The surface that the binder covered on its target, a bacterial ASCH domain-containing protein, combined a helix with neighbouring strands and loops. It offered a tryptophan and a proline as nonpolar footholds, two glutamates and an arginine nearby, and loops of mixed polar and nonpolar character. The binder was a nanobody of 113 residues.

Target sequence: MKSRTYTGINIQWPISEEITSGRKTIETRTYALPEKFLNQEMLLIETPGKSQAFKSRIVAIIKFVSSTEYKSKTEFYKDVSKHLVDKNSPWAWKDKKKYGWGVKVIKTFSPPIEFKGKKGIVYTKNISVDHWN

Starting binder sequence: DVQLVESGGGLVQPGGSLRLSCAASESLSPGVYLAWYRQGPGEQRELVAVINNRGFRSYADSVKGRFTISRDNAKNMVYLLMSNLRPEDTAVYYCNRLFGGPWGQGTQVTVSS

A model of the two together, with the target as the first chain:
């Protein structure tokens, strides 16, 4: 058995599943990818949001490989096939800048690993996971 | 902008099946998700299934293997085929954009033992 320690990032179902399937290759945020996460393996923690009763769960190891500032609404929506954010999304282009974080899936967990997460946080440090296969 | 109208609910025995329909007033752009939600008595509304126009489908754990979401883009329709229904599936079912706007009246599904 081999165990490694990771930082996890919370992403709400079903957006998390679009990442693990490889359909969503850009995660969008209003800030640039922190340099400490660039090219670092992280856990994708799938959260239920307000619409579900399931507990948060670890579904994948991912890696953010780039951070691109979108210079305009037009430039942002040219990438809709990658980030899957349209004009009616809660994450649509508004007042703030948008950044695209290129994301790769390193490994998926099936079944997902149970995780006792905390609400109101985006990152969880020092998560130990056995992912040997 | 897009209006969504639910139909197809009814009374069914445990183990039975129903097919819900959701009519959209117009086609939607890539990356738009349509979803079925449900709200049981005294419960919060929960997301049941989601679909987009590029083949993505996903389900809440409670309905995986029993419910199937599908879409007919030519007719601007989304469907929820519910099989092997259980009393706990009793709820008003709503169709909406994922994380979307106003809720319609929904369609009642009652699974009576």
């Amino acid at each position: 058995m081999k165990s490694r320690t990771y930082t996890g990032i919370n992403i709400q179902w079903p957006i998390s599943e679009e990442i693990t399937s490889g359909r969503k290759t850009i995660e969008t945020r209003t800030y640039a990818l922190p340099e400490k996460f660039l090219n670092q393996e992280m856990l994708l923690i799938e959260t239920p949001g307000k619409s579900q009763a399931f507990k948060s769960r670890i579904v994948a190891i991912i890696k953010f490989v780039s951070s691109t500032e979108y210079k305009s609404k037009t430039e942002f929506y040219k990438d809709v096939s990658k980030h899957l954010v349209d004009k009616n999304s809660p994450w649509a282009w508004k007042d703030k800048k948008k950044y695209g974080w290129g994301v790769k899936v390193i490994k998926t967990f099936s079944p997902p690993i149970e995780f006792k997460g905390k609400k109101g946080i985006v990152y969880t440090k020092n998560i130990s996971v056995d992912h040997w296969n | 902008d897009v209006q969504l109208v639910e139909s197809g609910g009814g009374l069914v025995q445990p183990g039975g099946s129903l097919r819900l329909s959701c009519a959209a007033s117009e086609s939607l752009s890539p990356g738009v998700y349509l979803a079925w939600y449900r709200q049981g008595p005294g419960e919060q509304r929960e997301l049941v299934a989601v679909i987009n126009n590029r083949g993505f489908r996903s389900y809440a754990d409670s309905v995986k293997g029993r419910f199937t979401i599908s879409r007919d883009n030519a007719k601007n329709m989304v469907y929820l085929l519910m099989s092997n229904l259980r009393p706990e599936d009793t709820a008003v079912y709503y169709c909406n954009r994922l994380f979307g706007g106003p809720w319609g009246q929904g369609t009642q599904v009652t699974v009576s033992s």

All structures and binding effects here were computed rather than measured, so they may be mistaken. Residues were numbered sequentially along each chain, without an antibody numbering scheme.

In the starting model, the binder's CDR2 laid V50 against target P14 and F56 across P14, E17, E18 and R23, while S58 hydrogen-bonded to target W13 and E17. Y33 in CDR1 bonded to target E18. In CDR3, R97 met target N88, L98 met P14, and F99 rested on Q12, P90 and W91. The framework placed L47 against target W13 and paired D61 with target R57. Each candidate was made from, and compared with, the incumbent, meaning the best design so far.

Consider first F56P, which was predicted to worsen binding. The binder's phenylalanine had covered the target from P14 to R23, and the proline version could not be placed reliably. Proline removes the aromatic ring and restricts the backbone, and either could have mattered.

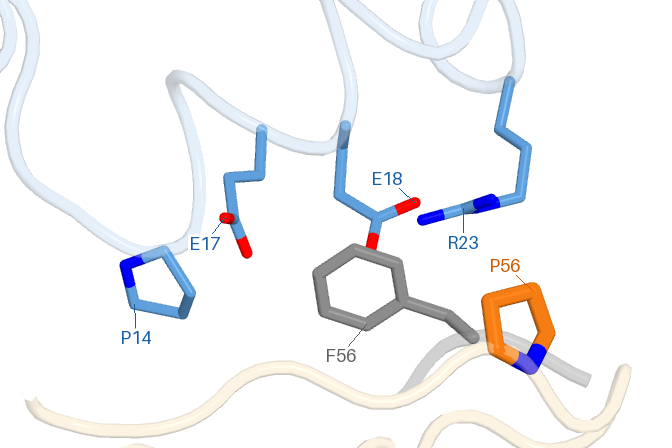
Binder edit F56P beside target P14, E17, E18 and R23, with the old side chain gray, the new one orange and target residues blue. In every panel, a dashed line is a polar contact in that particular model; the discussion ignores those that don't recur across predictions.

The N52A form of the binder gripped the target less tightly in the prediction. This CDR2 asparagine had only grazed target E18 and R23, yet without it no dependable pose emerged. Its polar amide perhaps contributed more than such light contact suggested.

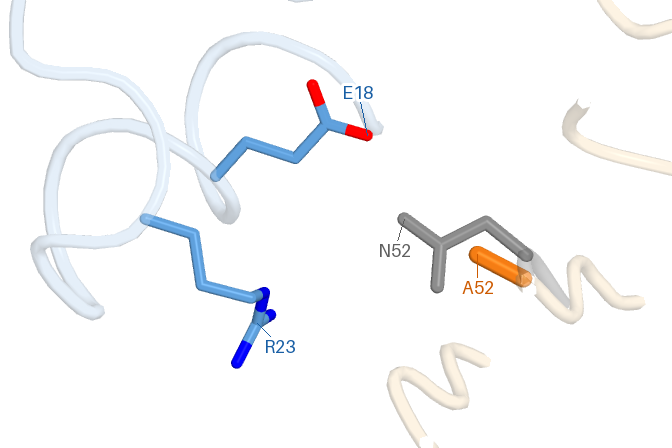
Binder edit N52A near target E18 and R23.

After L34M, R54L and S58R together, the binder was expected to bind more loosely. Binder L34 had no lasting contact, R54 had made a backbone hydrogen bond to target R23 despite their like charges, and S58 had bonded to W13 and E17. With the new placement uncertain, no single edit could be blamed.

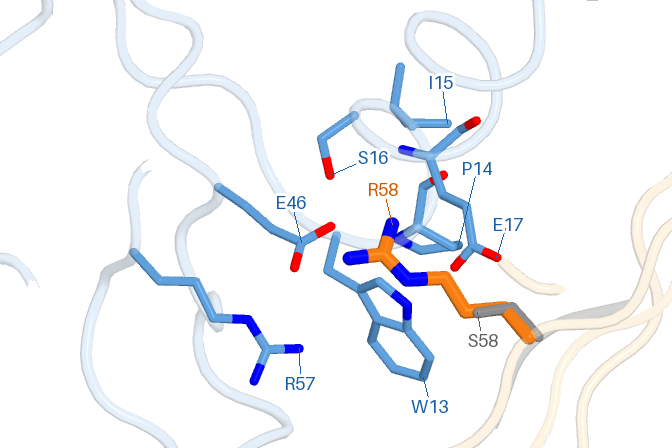
Binder edit S58R, overlaid on the incumbent's pose, with target W13 through E17, E46 and R57.

Combining V32N, S58L and Y59F rendered the modelled binder far less sticky toward the target. Binder V32 and Y59 had merely brushed target D86 and W13, respectively. Leucine could not reproduce the side-chain hydrogen bonding of S58, a possible cost, but the edits came together and gave no trustworthy structure.

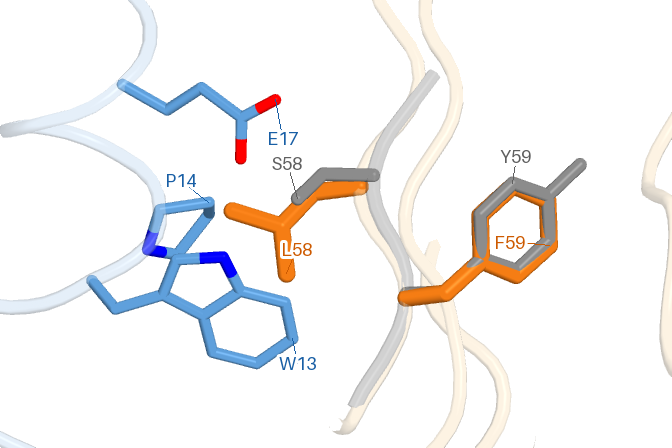
Binder edits S58L and Y59F, overlaid on the incumbent's pose, with target W13, P14 and E17.

Take V50G, which greatly worsened predicted binding. The binder's valine had sat against target P14, and the glycine candidate found no convincing pose. Deleting the side chain plausibly left a gap beside the proline ring and made the binder's backbone more flexible.

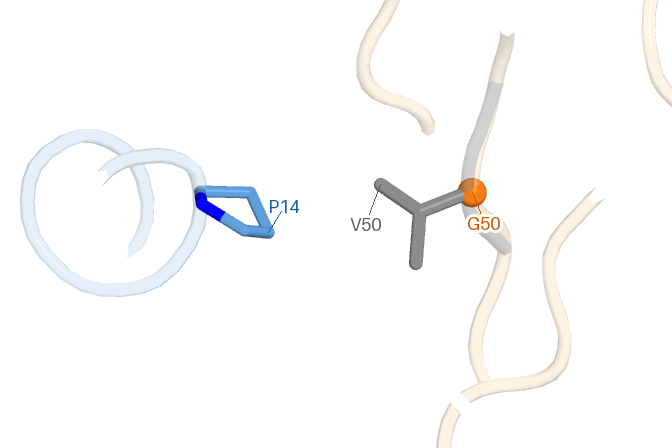
Binder edit V50G, overlaid on the incumbent's pose, with target P14.

The form carrying Y33P, F56M and R97Y was computed to hold the target less tightly. It gave up the tyrosine that bonded to target E18, the ring lying over P14 and its neighbours, and the arginine touching N88. The new contacts were unresolved, and the starting design remained the incumbent.

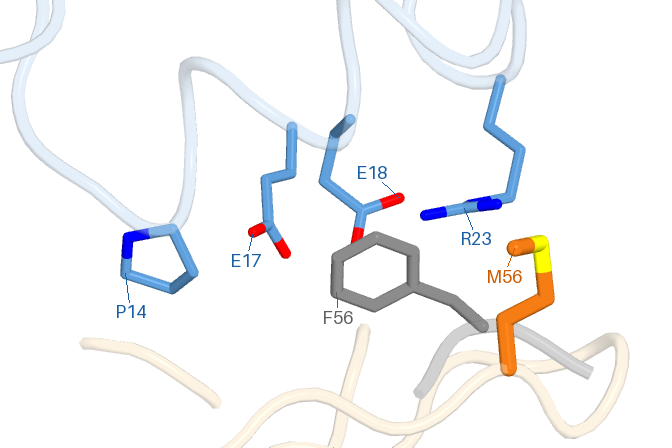
Binder edit F56M beside target P14, E17, E18 and R23.

After F56H, S58Y and F99R, the binder was predicted to bind far more tightly. The pose shifted, and binder Y58 spread over target W13, P14, E17 and E18 while hydrogen-bonding to R23. It thus took over much of the surface formerly under F56, leaving H56 against R23. Binder R99 kept contact with target P90 and W91, though near the like-charged K50.

Elsewhere, binder N53 gained hydrogen bonds to target D86 and the backbone of L84, while binder R97 left target N88. This comparison alone could not divide the credit. All three edits were carried forward into the new incumbent.

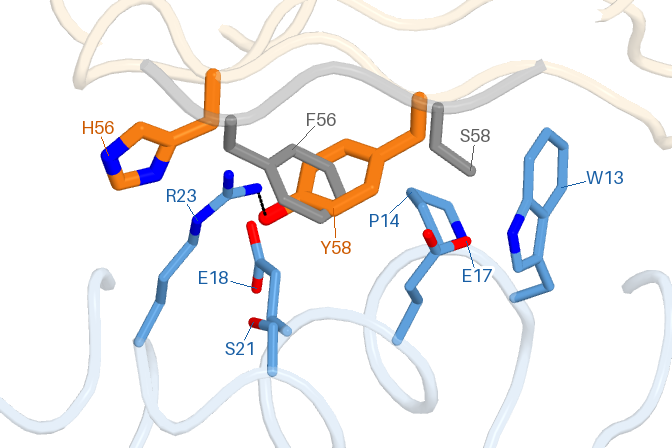
Binder edits S58Y and F56H with target W13, P14, E17, E18, S21 and R23.

Consider Y33F, which weakened computed binding. The binder's tyrosine had rested on target I15 and E18 and hydrogen-bonded to E18, whereas phenylalanine only skimmed these residues and L84. Since the two differ by a hydroxyl, that group probably anchored the ring to the glutamate.

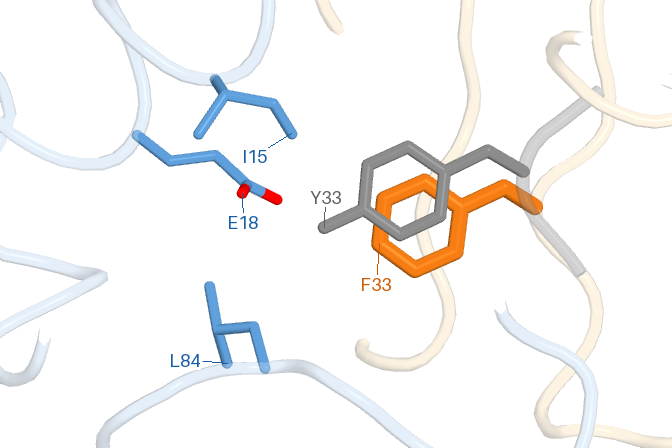
Binder edit Y33F among target I15, E18 and L84.

The Y58S form had a much weaker predicted grip. Serine recovered its hydrogen bonds to target W13 and E17 but lost the broad packing and the bond to R23, and binder N53 let go of target L84. This reversal isolated position 58, suggesting that a small polar residue could not replace the ring's coverage in this incumbent.

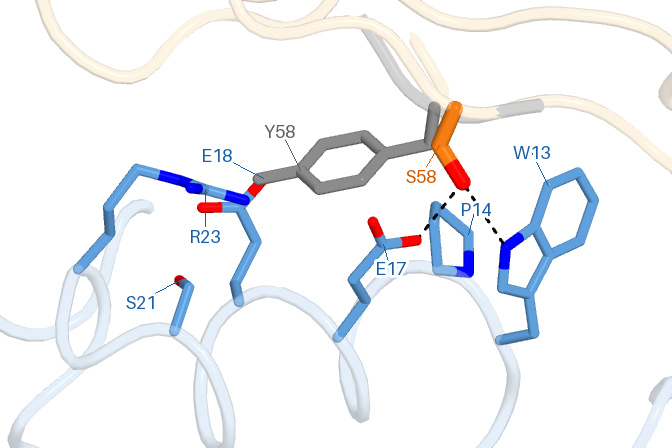
Binder edit Y58S with target W13, P14, E17, E18, S21 and R23.

After N52T, the binder was expected to bind far more loosely. In the incumbent, binder N52 hydrogen-bonded to target E18. Threonine hardly reached that glutamate, and the bond from binder N53 to target L84 also disappeared. Although polar, the shorter, branched side chain apparently could not put a donor in the same place.

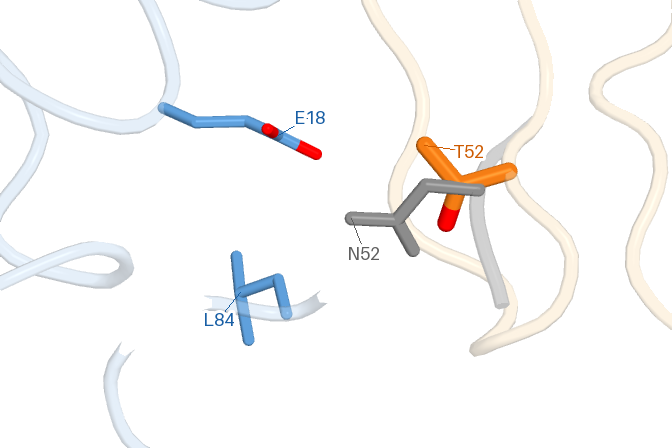
Binder edit N52T near target E18 and L84.

Together, R54N, Y58S and R99F made the binder much less sticky in the prediction. Position 54 lost its contact with target S81, position 58 traded broad packing for bonds to W13 and E17, and F99 regained Q12. Binder S29 and N53 also lost their bonds to the target loop spanning L84 to N88. Y58S had been costly alone, so the effects of its companions stayed unclear.

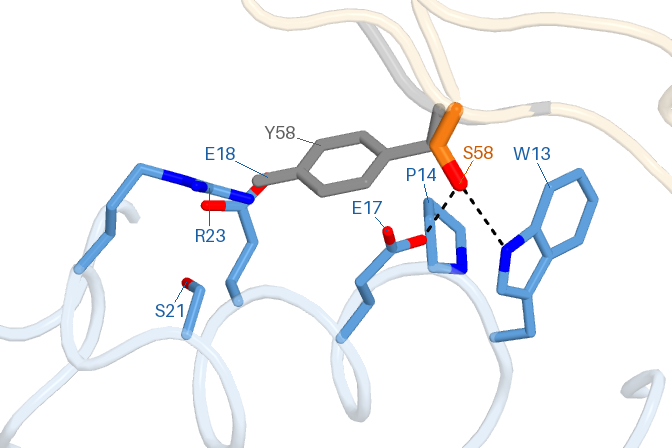
The Y58S edit of this candidate with target W13, P14, E17, E18, S21 and R23.

Take Y33F, Y59V and L98F, which jointly worsened predicted binding by a wide margin. The hydroxyl that bonded to target E18 was again removed, binder Y59 had lightly touched W13, and binder L98 had fitted against P14. A bulkier ring at 98 might have crowded that proline, but no reliable pose was available to show it.

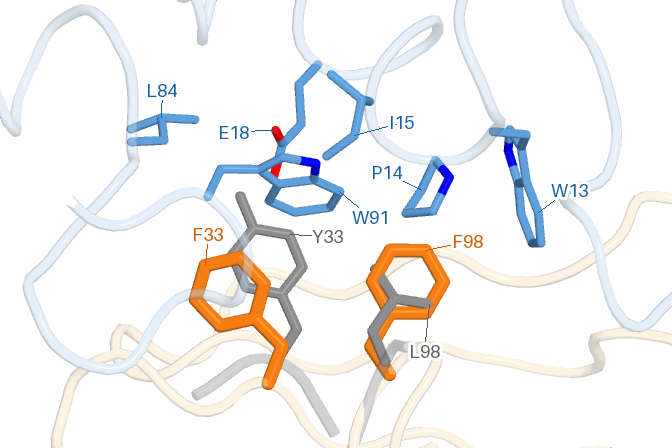
Binder edits Y33F and L98F, overlaid on the incumbent's pose, with target W13, P14, I15, E18, L84 and W91.

The Y58F form was modelled to grip far less tightly. Phenylalanine still covered target W13, P14, E17 and E18 but could not hydrogen-bond to R23. Binder Y33 also lost its packing against E18, and N53 its bonds to L84 and D86. New bonds from binder H56 to target R23 and from the G31 backbone to target D86 evidently did not compensate. Position 58 appeared to need the hydroxyl as well as the ring.

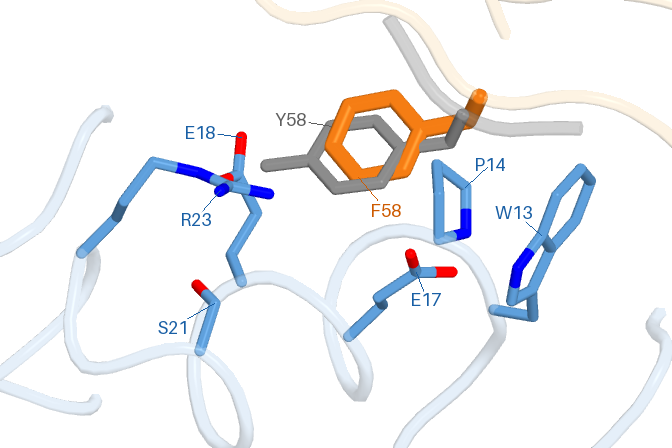
Binder edit Y58F with target W13, P14, E17, E18, S21 and R23.

After S29T, Y33R and Y58K, computed binding was far looser. Binder S29 had hydrogen-bonded to target N88, and both tyrosines had lain against target E18. Positive side chains might seem suited to a glutamate-bearing surface, but these flexible ones probably could not replace the fit of the rings. The pose was uncertain and the edits could not be separated.

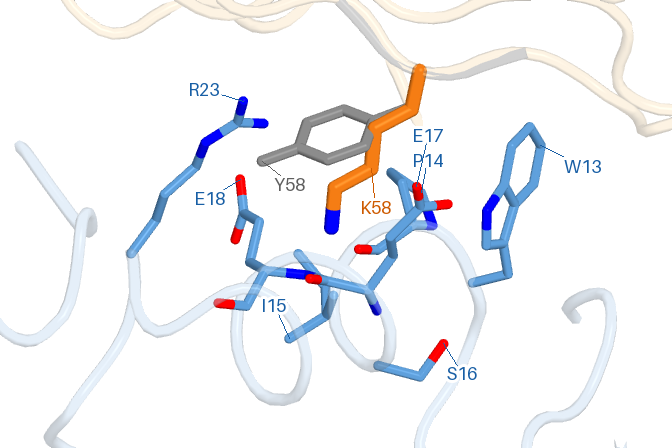
Binder edit Y58K, overlaid on the incumbent's pose, with target W13 through E18 and R23.

G31V rendered the binder stickier toward the target in the prediction. The CDR1 glycine had grazed target D86 and N88, and valine only grazed D86, so its own contacts did not explain the gain. The pose shifted, however, and binder V32 settled against target L84 and D86, with a backbone hydrogen bond to D86. Binder S29 and N53 lost their bonds to that loop. Valine may have restricted CDR1 to a shape that presented its neighbour better. This candidate became the incumbent.

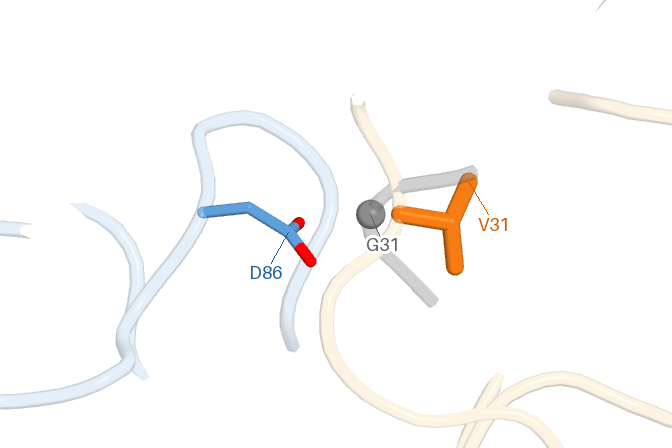
Binder edit G31V near target D86.

Consider L34M, which left predicted binding about the same. Neither side chain made steady contact with the target, and the edit was not kept. This hinted that the earlier loss with L34M, R54L and S58R arose from the other edits, although the incumbent had since changed.

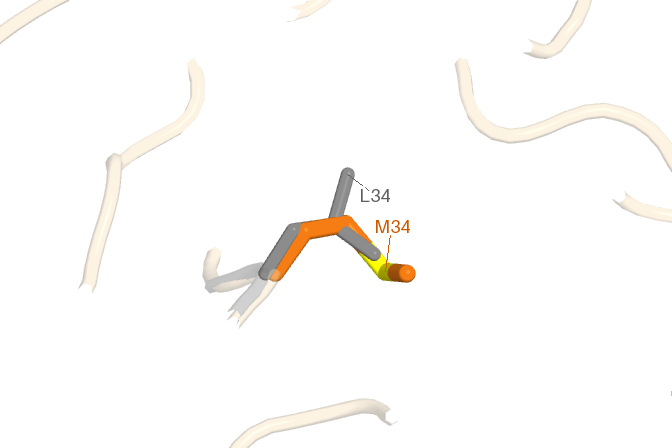
Binder edit L34M, with no target residue close enough to be drawn.

The best design overall carried G31V, F56H, S58Y and F99R. It was predicted to bind far better than the start, with a confidently modelled interface.

Final binder sequence: DVQLVESGGGLVQPGGSLRLSCAASESLSPVVYLAWYRQGPGEQRELVAVINNRGHRYYADSVKGRFTISRDNAKNMVYLLMSNLRPEDTAVYYCNRLRGGPWGQGTQVTVSS

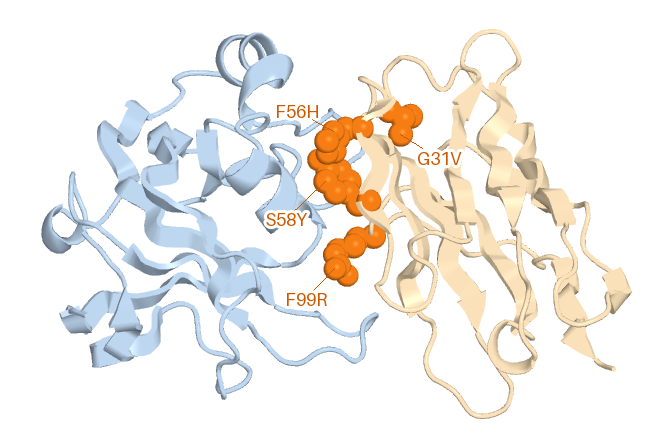
The whole final complex, with the target pale blue, the binder pale orange and the side chains that differ from the start as orange spheres.

For this target, the predictions favored binder tyrosines at 33 and 58, each combining ring packing with hydrogen bonding, and an asparagine at 52. In the final pose all three bonded to target E18, Y58 having switched from R23. Aliphatic side chains supplied nonpolar cover, with binder V50 and L98 on target P14 and L47 on W13, although only V50 was tested alone. Valine was preferred to glycine at binder position 31, with V32 lying against target L84 and D86.

Around this core, binder H56 met target R23, D61 formed a salt bridge with R57, and R97 and R99 hydrogen-bonded to the N88 backbone and to Q12, respectively; their individual worth was not established. The predictions argued against removing either tyrosine's hydroxyl, shrinking binder positions 50 or 58, shortening the asparagine at 52, or placing proline at 56.